# Replacements in a nanobody against a DNA repair methyltransferase

The starting design is a 119-residue nanobody whose three complementarity-determining regions (CDRs) rest against helices and loops of methylated-DNA--protein-cysteine methyltransferase from unclassified Bacteroidota. All structures and binding outcomes here are computed, and none is measured.

Target sequence: MKVQVFEKAYFKSPIGLLELRGSSKGISKIIFLNESDVSDVDFDVVPECLQDCVNQFKEFFAGKRKEFNLLLDYKGSAFQCKVWKKILDIPYGKVLTYSELSEIVRNLDSIRAVASANSKNPIPIIIPCHRVVGVNHKLVGYLGGIWRKEWLLNFESGITQTTLF

Starting nanobody: QVQLVESGGGLVQAGGSLRLSCAASGSYEGFLGTGWYRQAPGKQRELVAAILLLGRTKYADSVKGRFTISRDNAKNTVYLQMNSLKPGDTAVYYCNLKAILDRDLESYWGQGTQVTVSS

This is the structural model for those sequences.
Amino acid sequence: MKVQVFEKAYFKSPIGLLELRGSSKGISKIIFLNESDVSDVDFDVVPECLQDCVNQFKEFFAGKRKEFNLLLDYKGSAFQCKVWKKILDIPYGKVLTYSELSEIVRNLDSIRAVASANSKNPIPIIIPCHRVVGVNHKLVGYLGGIWRKEWLLNFESGITQTTLF
Amino acid sequence: QVQLVESGGGLVQAGGSLRLSCAASGSYEGFLGTGWYRQAPGKQRELVAAILLLGRTKYADSVKGRFTISRDNAKNTVYLQMNSLKPGDTAVYYCNLKAILDRDLESYWGQGTQVTVSS
């Protein structure tokens, strides 16, 4: 039995503090944190395997990057990984419904399973589960709280001179 | 396409009040948020206030406590109540609406309404 070894880095974003986890195999997890939980973190200490991730997040939230170019090391069931791989294909500034995603992955009978897989996304933002919406484009839910999904969708809808909060 | 029509601007004395309205018409599939921006001559357009789909509001520090954004879903209209106006609030005020059309996240702008606050 092997112990999972990973490095950590932290990134302060408009949607809260992010804990980034990964190794030389790639990014494995992103966790939304409360700032009160990590008040003694040195944001300038970034492990080598996470430097590209931190830099790409800086560019993304500055509005200068729309696609991530990072090695990913996420784990899940075969079905979960299939769902997440298709979610990765959703372009910046576009959305799919759960129904549409279910037909791409398998069929409409899979909607509940697809929604479950979407809610268990280990690498939010980079795997853009916020771009999957419900009937009539309702936001339904989000792993890190629905307000973060709302923010990300408003951010990606295009702003010429100012960003949303 | 979405069309936004601002109204309610004008000339007002310092300390006075105005209420801006932004009526949205046209077709879009999903509302994401709406807000007011302003631009004074020679300056960059800045966010004044926003109200998002889930009802969260955001305000620029310079207007907090004086301005209130609200939405009437039945009239498809967003309002900006501006109280205790200052000469520094003088600008063209623009309405912005963010929505989904087809599979695209879209952002729409009105033509603007002038607000002038005299001392």

Residues are numbered sequentially along each chain, not by an antibody scheme. In CDR1, Glu29 meets target His137 and Leu32 meets target Leu153. CDR2 gathers around target Glu150. In CDR3, Arg103 and Asp104 form salt bridges with target Glu100 and Lys94, respectively, while Leu105 nestles among target Gly93, Val95, Leu153, Glu156 and Ser157.

## E29D, L53R, D104W and L105I

The mutant combining E29D, L53R, D104W and L105I is predicted to bind far more tightly than the start and becomes the running best. Binder Trp104 gives up the salt bridge to lie against target Pro91, Gly93 and Lys94, a surface that plausibly suits a broad ring. Arg53 trades contact with target Leu139 for a hydrogen bond to the His137 backbone. Binder Asp29 and Ile105 keep their predecessors' partners. No single replacement can take the credit.

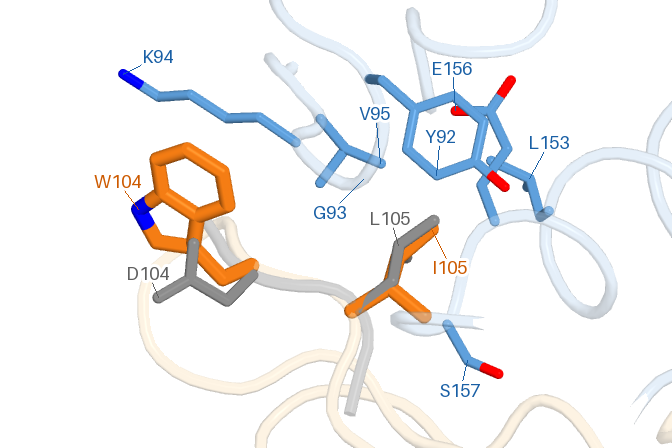
L105I and D104W near target Gly93, Lys94, Val95 and Leu153, with old side chains gray, new ones orange and target residues blue. Each close-up shows one of several predicted models, with close polar atoms joined by dashes; the text goes by what most predictions agree on, which may be fewer bonds.

## A50L, L54T, K58I and I105M

With A50L, L54T, K58I and I105M, the mutant ranks worse than the running best. Binder Thr54 adds a hydrogen bond to target Glu150 but loses the hydrophobic contact with Ile146. Binder positions 47, 50, 52 and 58 all let go of target Phe165, while Met105 additionally reaches target Lys94. The lost nonpolar contact may outweigh the gains.

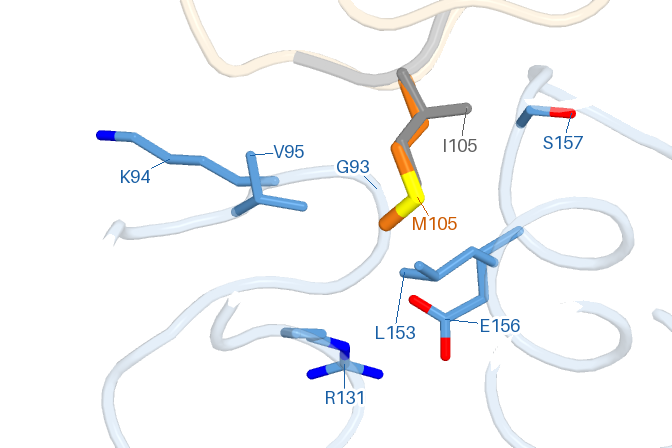
I105M beside target Lys94, Val95, Leu153 and Glu156.

## G33S and L101Y

G33S with L101Y strengthens the modelled interaction, and both are carried forward. Binder Ser33 offers a side-chain hydrogen bond to target Asn154 where glycine uses its backbone, and binder Leu32 loses its backbone bond to that residue. Neither leucine nor tyrosine at binder position 101 touches the target consistently. Serine is therefore the likelier contributor, though it is not tested alone.

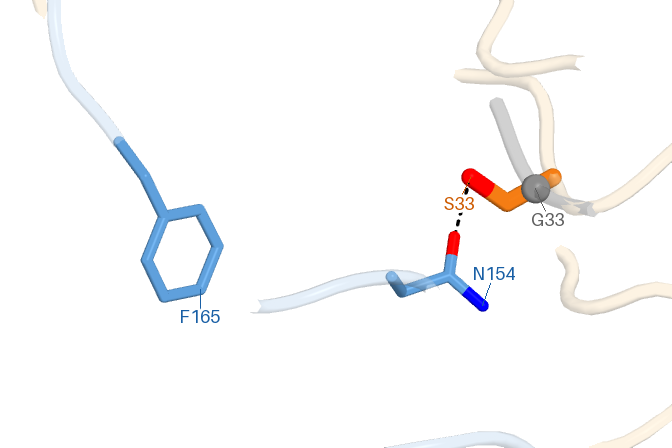
G33S with target Asn154 and Phe165.

## L32F, S33V, I100S and I105A

Together, L32F, S33V, I100S and I105A give a far poorer predicted binder. The mutant cannot be placed reliably, so only the old contacts offer clues. Valine lacks the hydroxyl that bonds to target Asn154, and shrinking both CDR3 isoleucines probably uncovers target Val95. Phenylalanine may also crowd target Leu153.

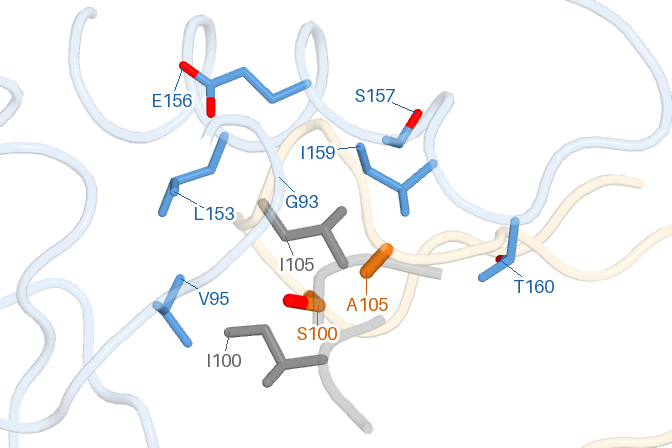
I105A and I100S laid onto the earlier design's pose, near target Val95, Leu153 and Ser157.

## L52F

L52F leaves predicted binding about the same and is not kept. In CDR2, Phe52 retains leucine's contact with target Glu150 and also reaches Asn154. Binder Arg56 leaves target Trp147 for a salt bridge with Glu150, and binder Ser107 and Trp109 meet target Ile159. A ring seems to fit here, but the added contacts bring no net benefit.

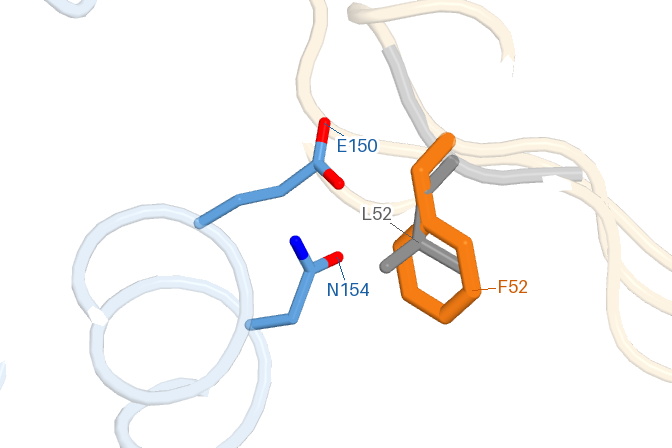
L52F beside target Glu150 and Asn154.

## L54E and I105M

The predicted effect of L54E with I105M is negative. Binder Leu54 lies against target Ile146 and Glu150, whereas Glu54 finds no lasting partner, perhaps because Glu150 repels it. Met105 again keeps isoleucine's contacts and adds target Lys94. This points toward position 54, although methionine accompanies both replacements tried there and could share the blame.

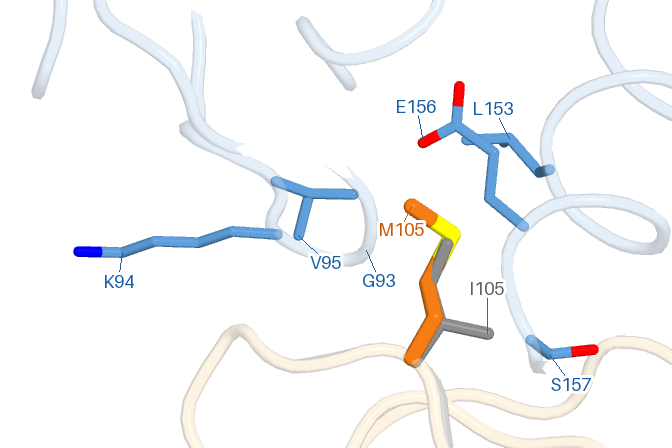
I105M among target Gly93, Lys94, Val95 and Leu153.

## L52Y, I100L, I105L and S107F

The mutant carrying L52Y, I100L, I105L and S107F ranks far worse. It has no dependable modelled position, and the old contacts do not single out a cause. Leu105 already fits in the starting design, so suspicion falls on the new rings or on reshaping binder Ile100, which rests against target Val95 and His137.

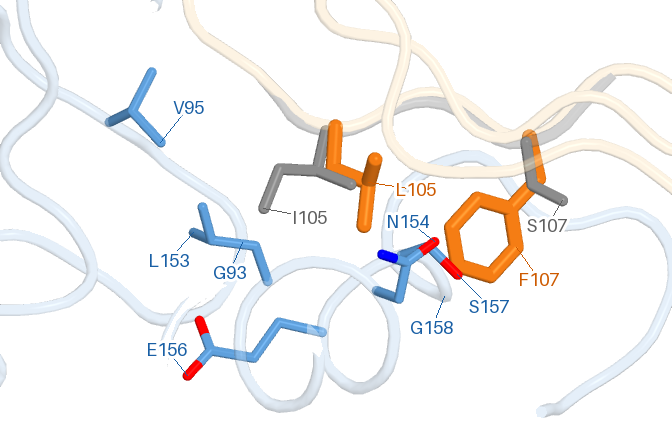
I105L and S107F overlaid on the earlier design's pose, with target Val95, Leu153 and Ser157.

## G30T, L32F, I100V and S107I

After G30T, L32F, I100V and S107I, the modelled interaction gets much weaker, and the nanobody's placement is uncertain. In the running best, Gly30 and Ser107 only graze the target, while Leu32 and Ile100 sit against target Leu153 and Val95, respectively. Those hydrophobic contacts may depend on side-chain shape, although losing glycine could also distort CDR1.

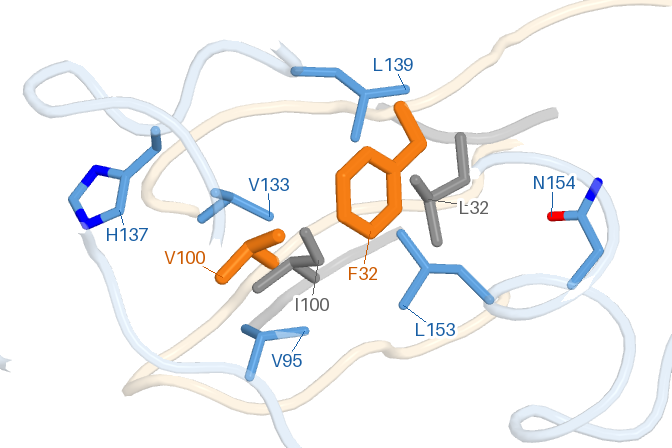
L32F and I100V near target Val95, His137 and Leu153.

## R103K and W104K

Combining R103K and W104K yields a mutant predicted to bind more weakly. Binder Lys103 preserves the salt bridge with target Glu100 and the backbone bond to Val95. Lys104, however, loses tryptophan's contacts with target Pro91 and Gly93 and puts a positive charge beside target Lys94, making it the more probable cause.

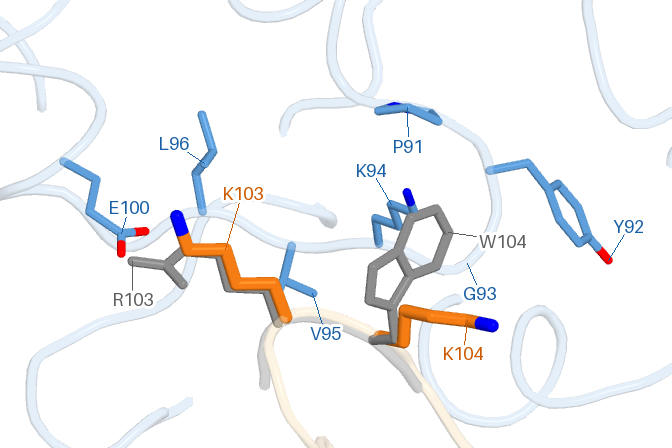
R103K and W104K with target Pro91, Gly93, Lys94 and Glu100.

## I105E

On its own, I105E has a strongly negative predicted effect, and no reliable complex emerges. Binder Ile105 sits against target Val95 and Leu153, next to Glu156. Glutamate would presumably bury a charge among nonpolar groups and near another acid, which suggests that this site needs a hydrophobic occupant.

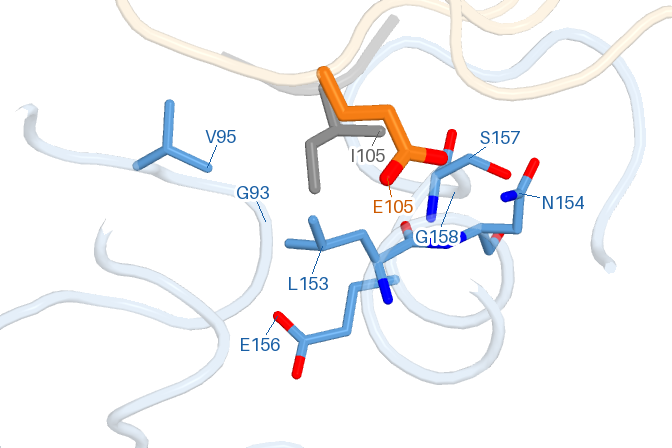
I105E superimposed on the earlier design's pose, among target Val95, Leu153 and Glu156.

## G30K, L32Y, R53F and K98E

A much poorer predicted binder results from G30K, L32Y, R53F and K98E, and its orientation is unresolved. Phenylalanine cannot reproduce the hydrogen bond from binder Arg53 to the backbone of target His137. The mutant also reverses a charge next to target Ser157 and adds bulk beside Leu153. Any of these could contribute.

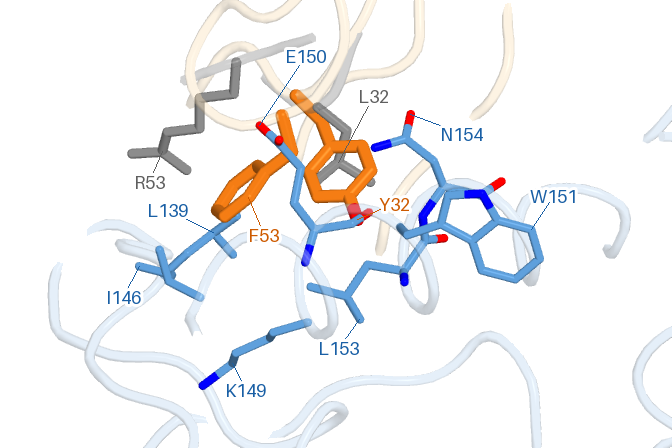
R53F and L32Y laid onto the earlier design's pose, near target Leu139, Glu150 and Leu153.

## L32Y and R56N

With L32Y and R56N, the nanobody is predicted to bind far more weakly and again lacks a trustworthy placement. Asparagine may be too short to lie along target Trp147 as binder Arg56 does. Every mutant with an aromatic residue at binder position 32 fares this way, suggesting limited room beside target Leu153, though none isolates that replacement.

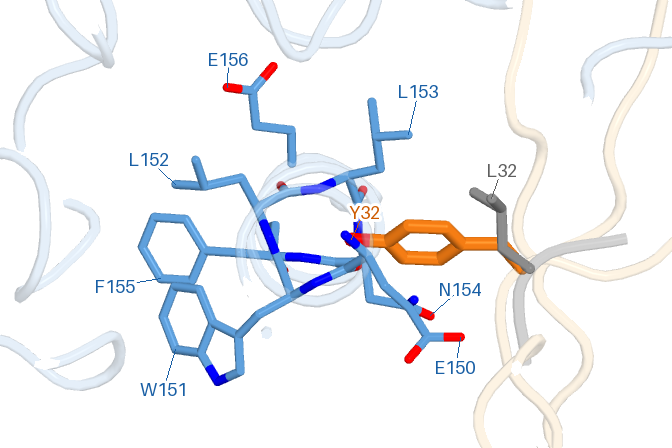
L32Y mapped onto the earlier design's pose, with target Glu150, Leu153 and Asn154.

## L52Y, R53Y, R103N and I105Y

The combination of L52Y, R53Y, R103N and I105Y ranks far worse. New hydrogen bonds form, including one from binder Tyr105 to target Glu156, but Asn103 cannot keep the salt bridge with target Glu100. The nanobody shifts, parting Arg56 from target Trp147 and Trp104 from target Pro91. The bulky tyrosines may force a poorer overall fit.

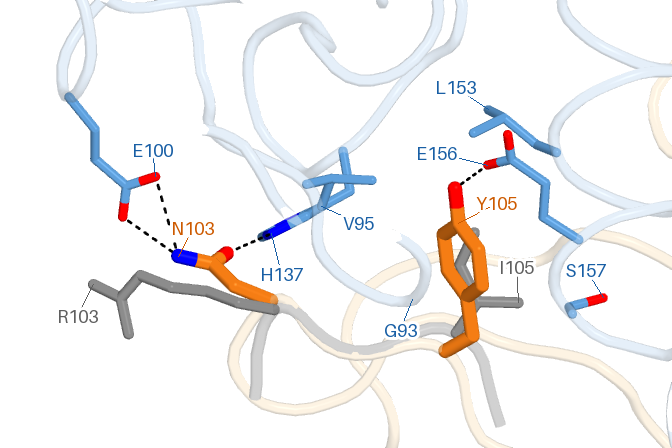
I105Y and R103N near target Val95, Glu100, His137 and Glu156.

## R103K

R103K alone leaves the modelled interaction essentially unchanged, so arginine stays. Lysine maintains the salt bridge with target Glu100, the backbone bond to Val95 and the contact with Lys94. Either positive side chain appears to serve, which implicates W104K in the decline of the earlier double mutant.

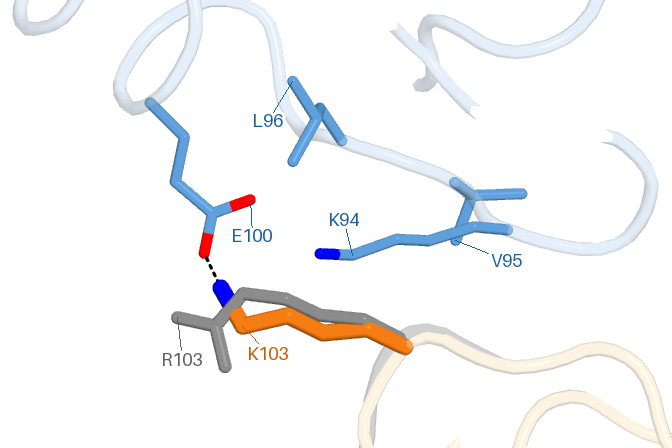
R103K beside target Lys94, Val95 and Glu100.

## K58Y

K58Y makes a better predicted binder and is kept. In the running best, Lys58 of CDR2 has no persistent target partner, whereas Tyr58 rests against target Trp151. The gain belongs to this replacement and probably comes from contact between the aromatic rings.

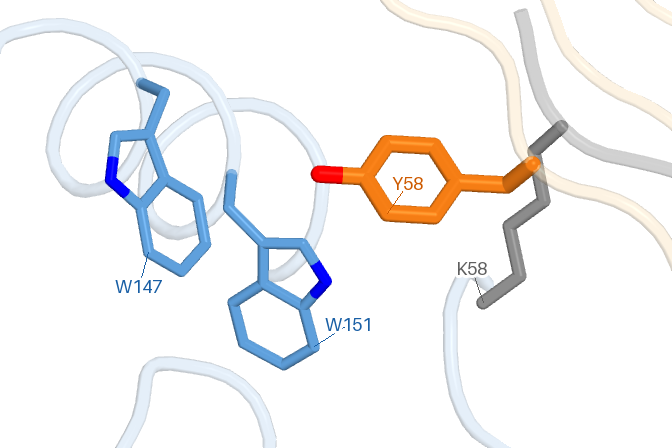
K58Y with target Trp147 and Trp151.

## The resulting design

The best design overall carries E29D, G33S, L53R, K58Y, L101Y, D104W and L105I. It is predicted to bind far more tightly than the start, with a confidently modelled interface.

Final nanobody: QVQLVESGGGLVQAGGSLRLSCAASGSYDGFLSTGWYRQAPGKQRELVAAILRLGRTYYADSVKGRFTISRDNAKNTVYLQMNSLKPGDTAVYYCNLKAIYDRWIESYWGQGTQVTVSS

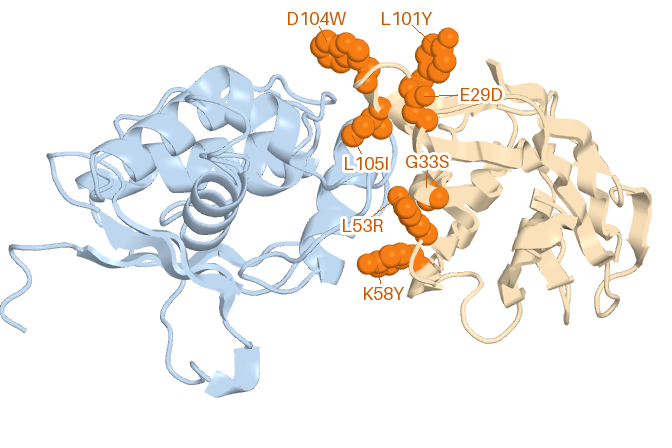
The whole final complex, with the target pale blue, the binder pale orange and side chains that differ from the start as orange spheres.

## What the target wants from a binder

In CDR3, the predictions favor an aliphatic residue such as Ile105 between target Val95 and Leu153, tryptophan at 104 over target Pro91 and Gly93, and arginine or lysine at 103 facing target Glu100. In CDR2, they favor Tyr58 against target Trp151 and accept leucine or phenylalanine at 52. Support for binder Leu32, Ser33, Arg53, Leu54, Arg56 and Ile100 is less direct, since it comes from combined replacements. Of these, Ser33 and Arg53 supply side-chain hydrogen bonds, and the others provide close packing.

The predictions most clearly disfavor glutamate at binder position 105 and lysine at 104. More tentatively, they argue against aromatic rings at 32, polar residues at 54 and reshaping Ile100. Extra contacts alone do not ensure a better predicted binder, particularly when existing ones are displaced.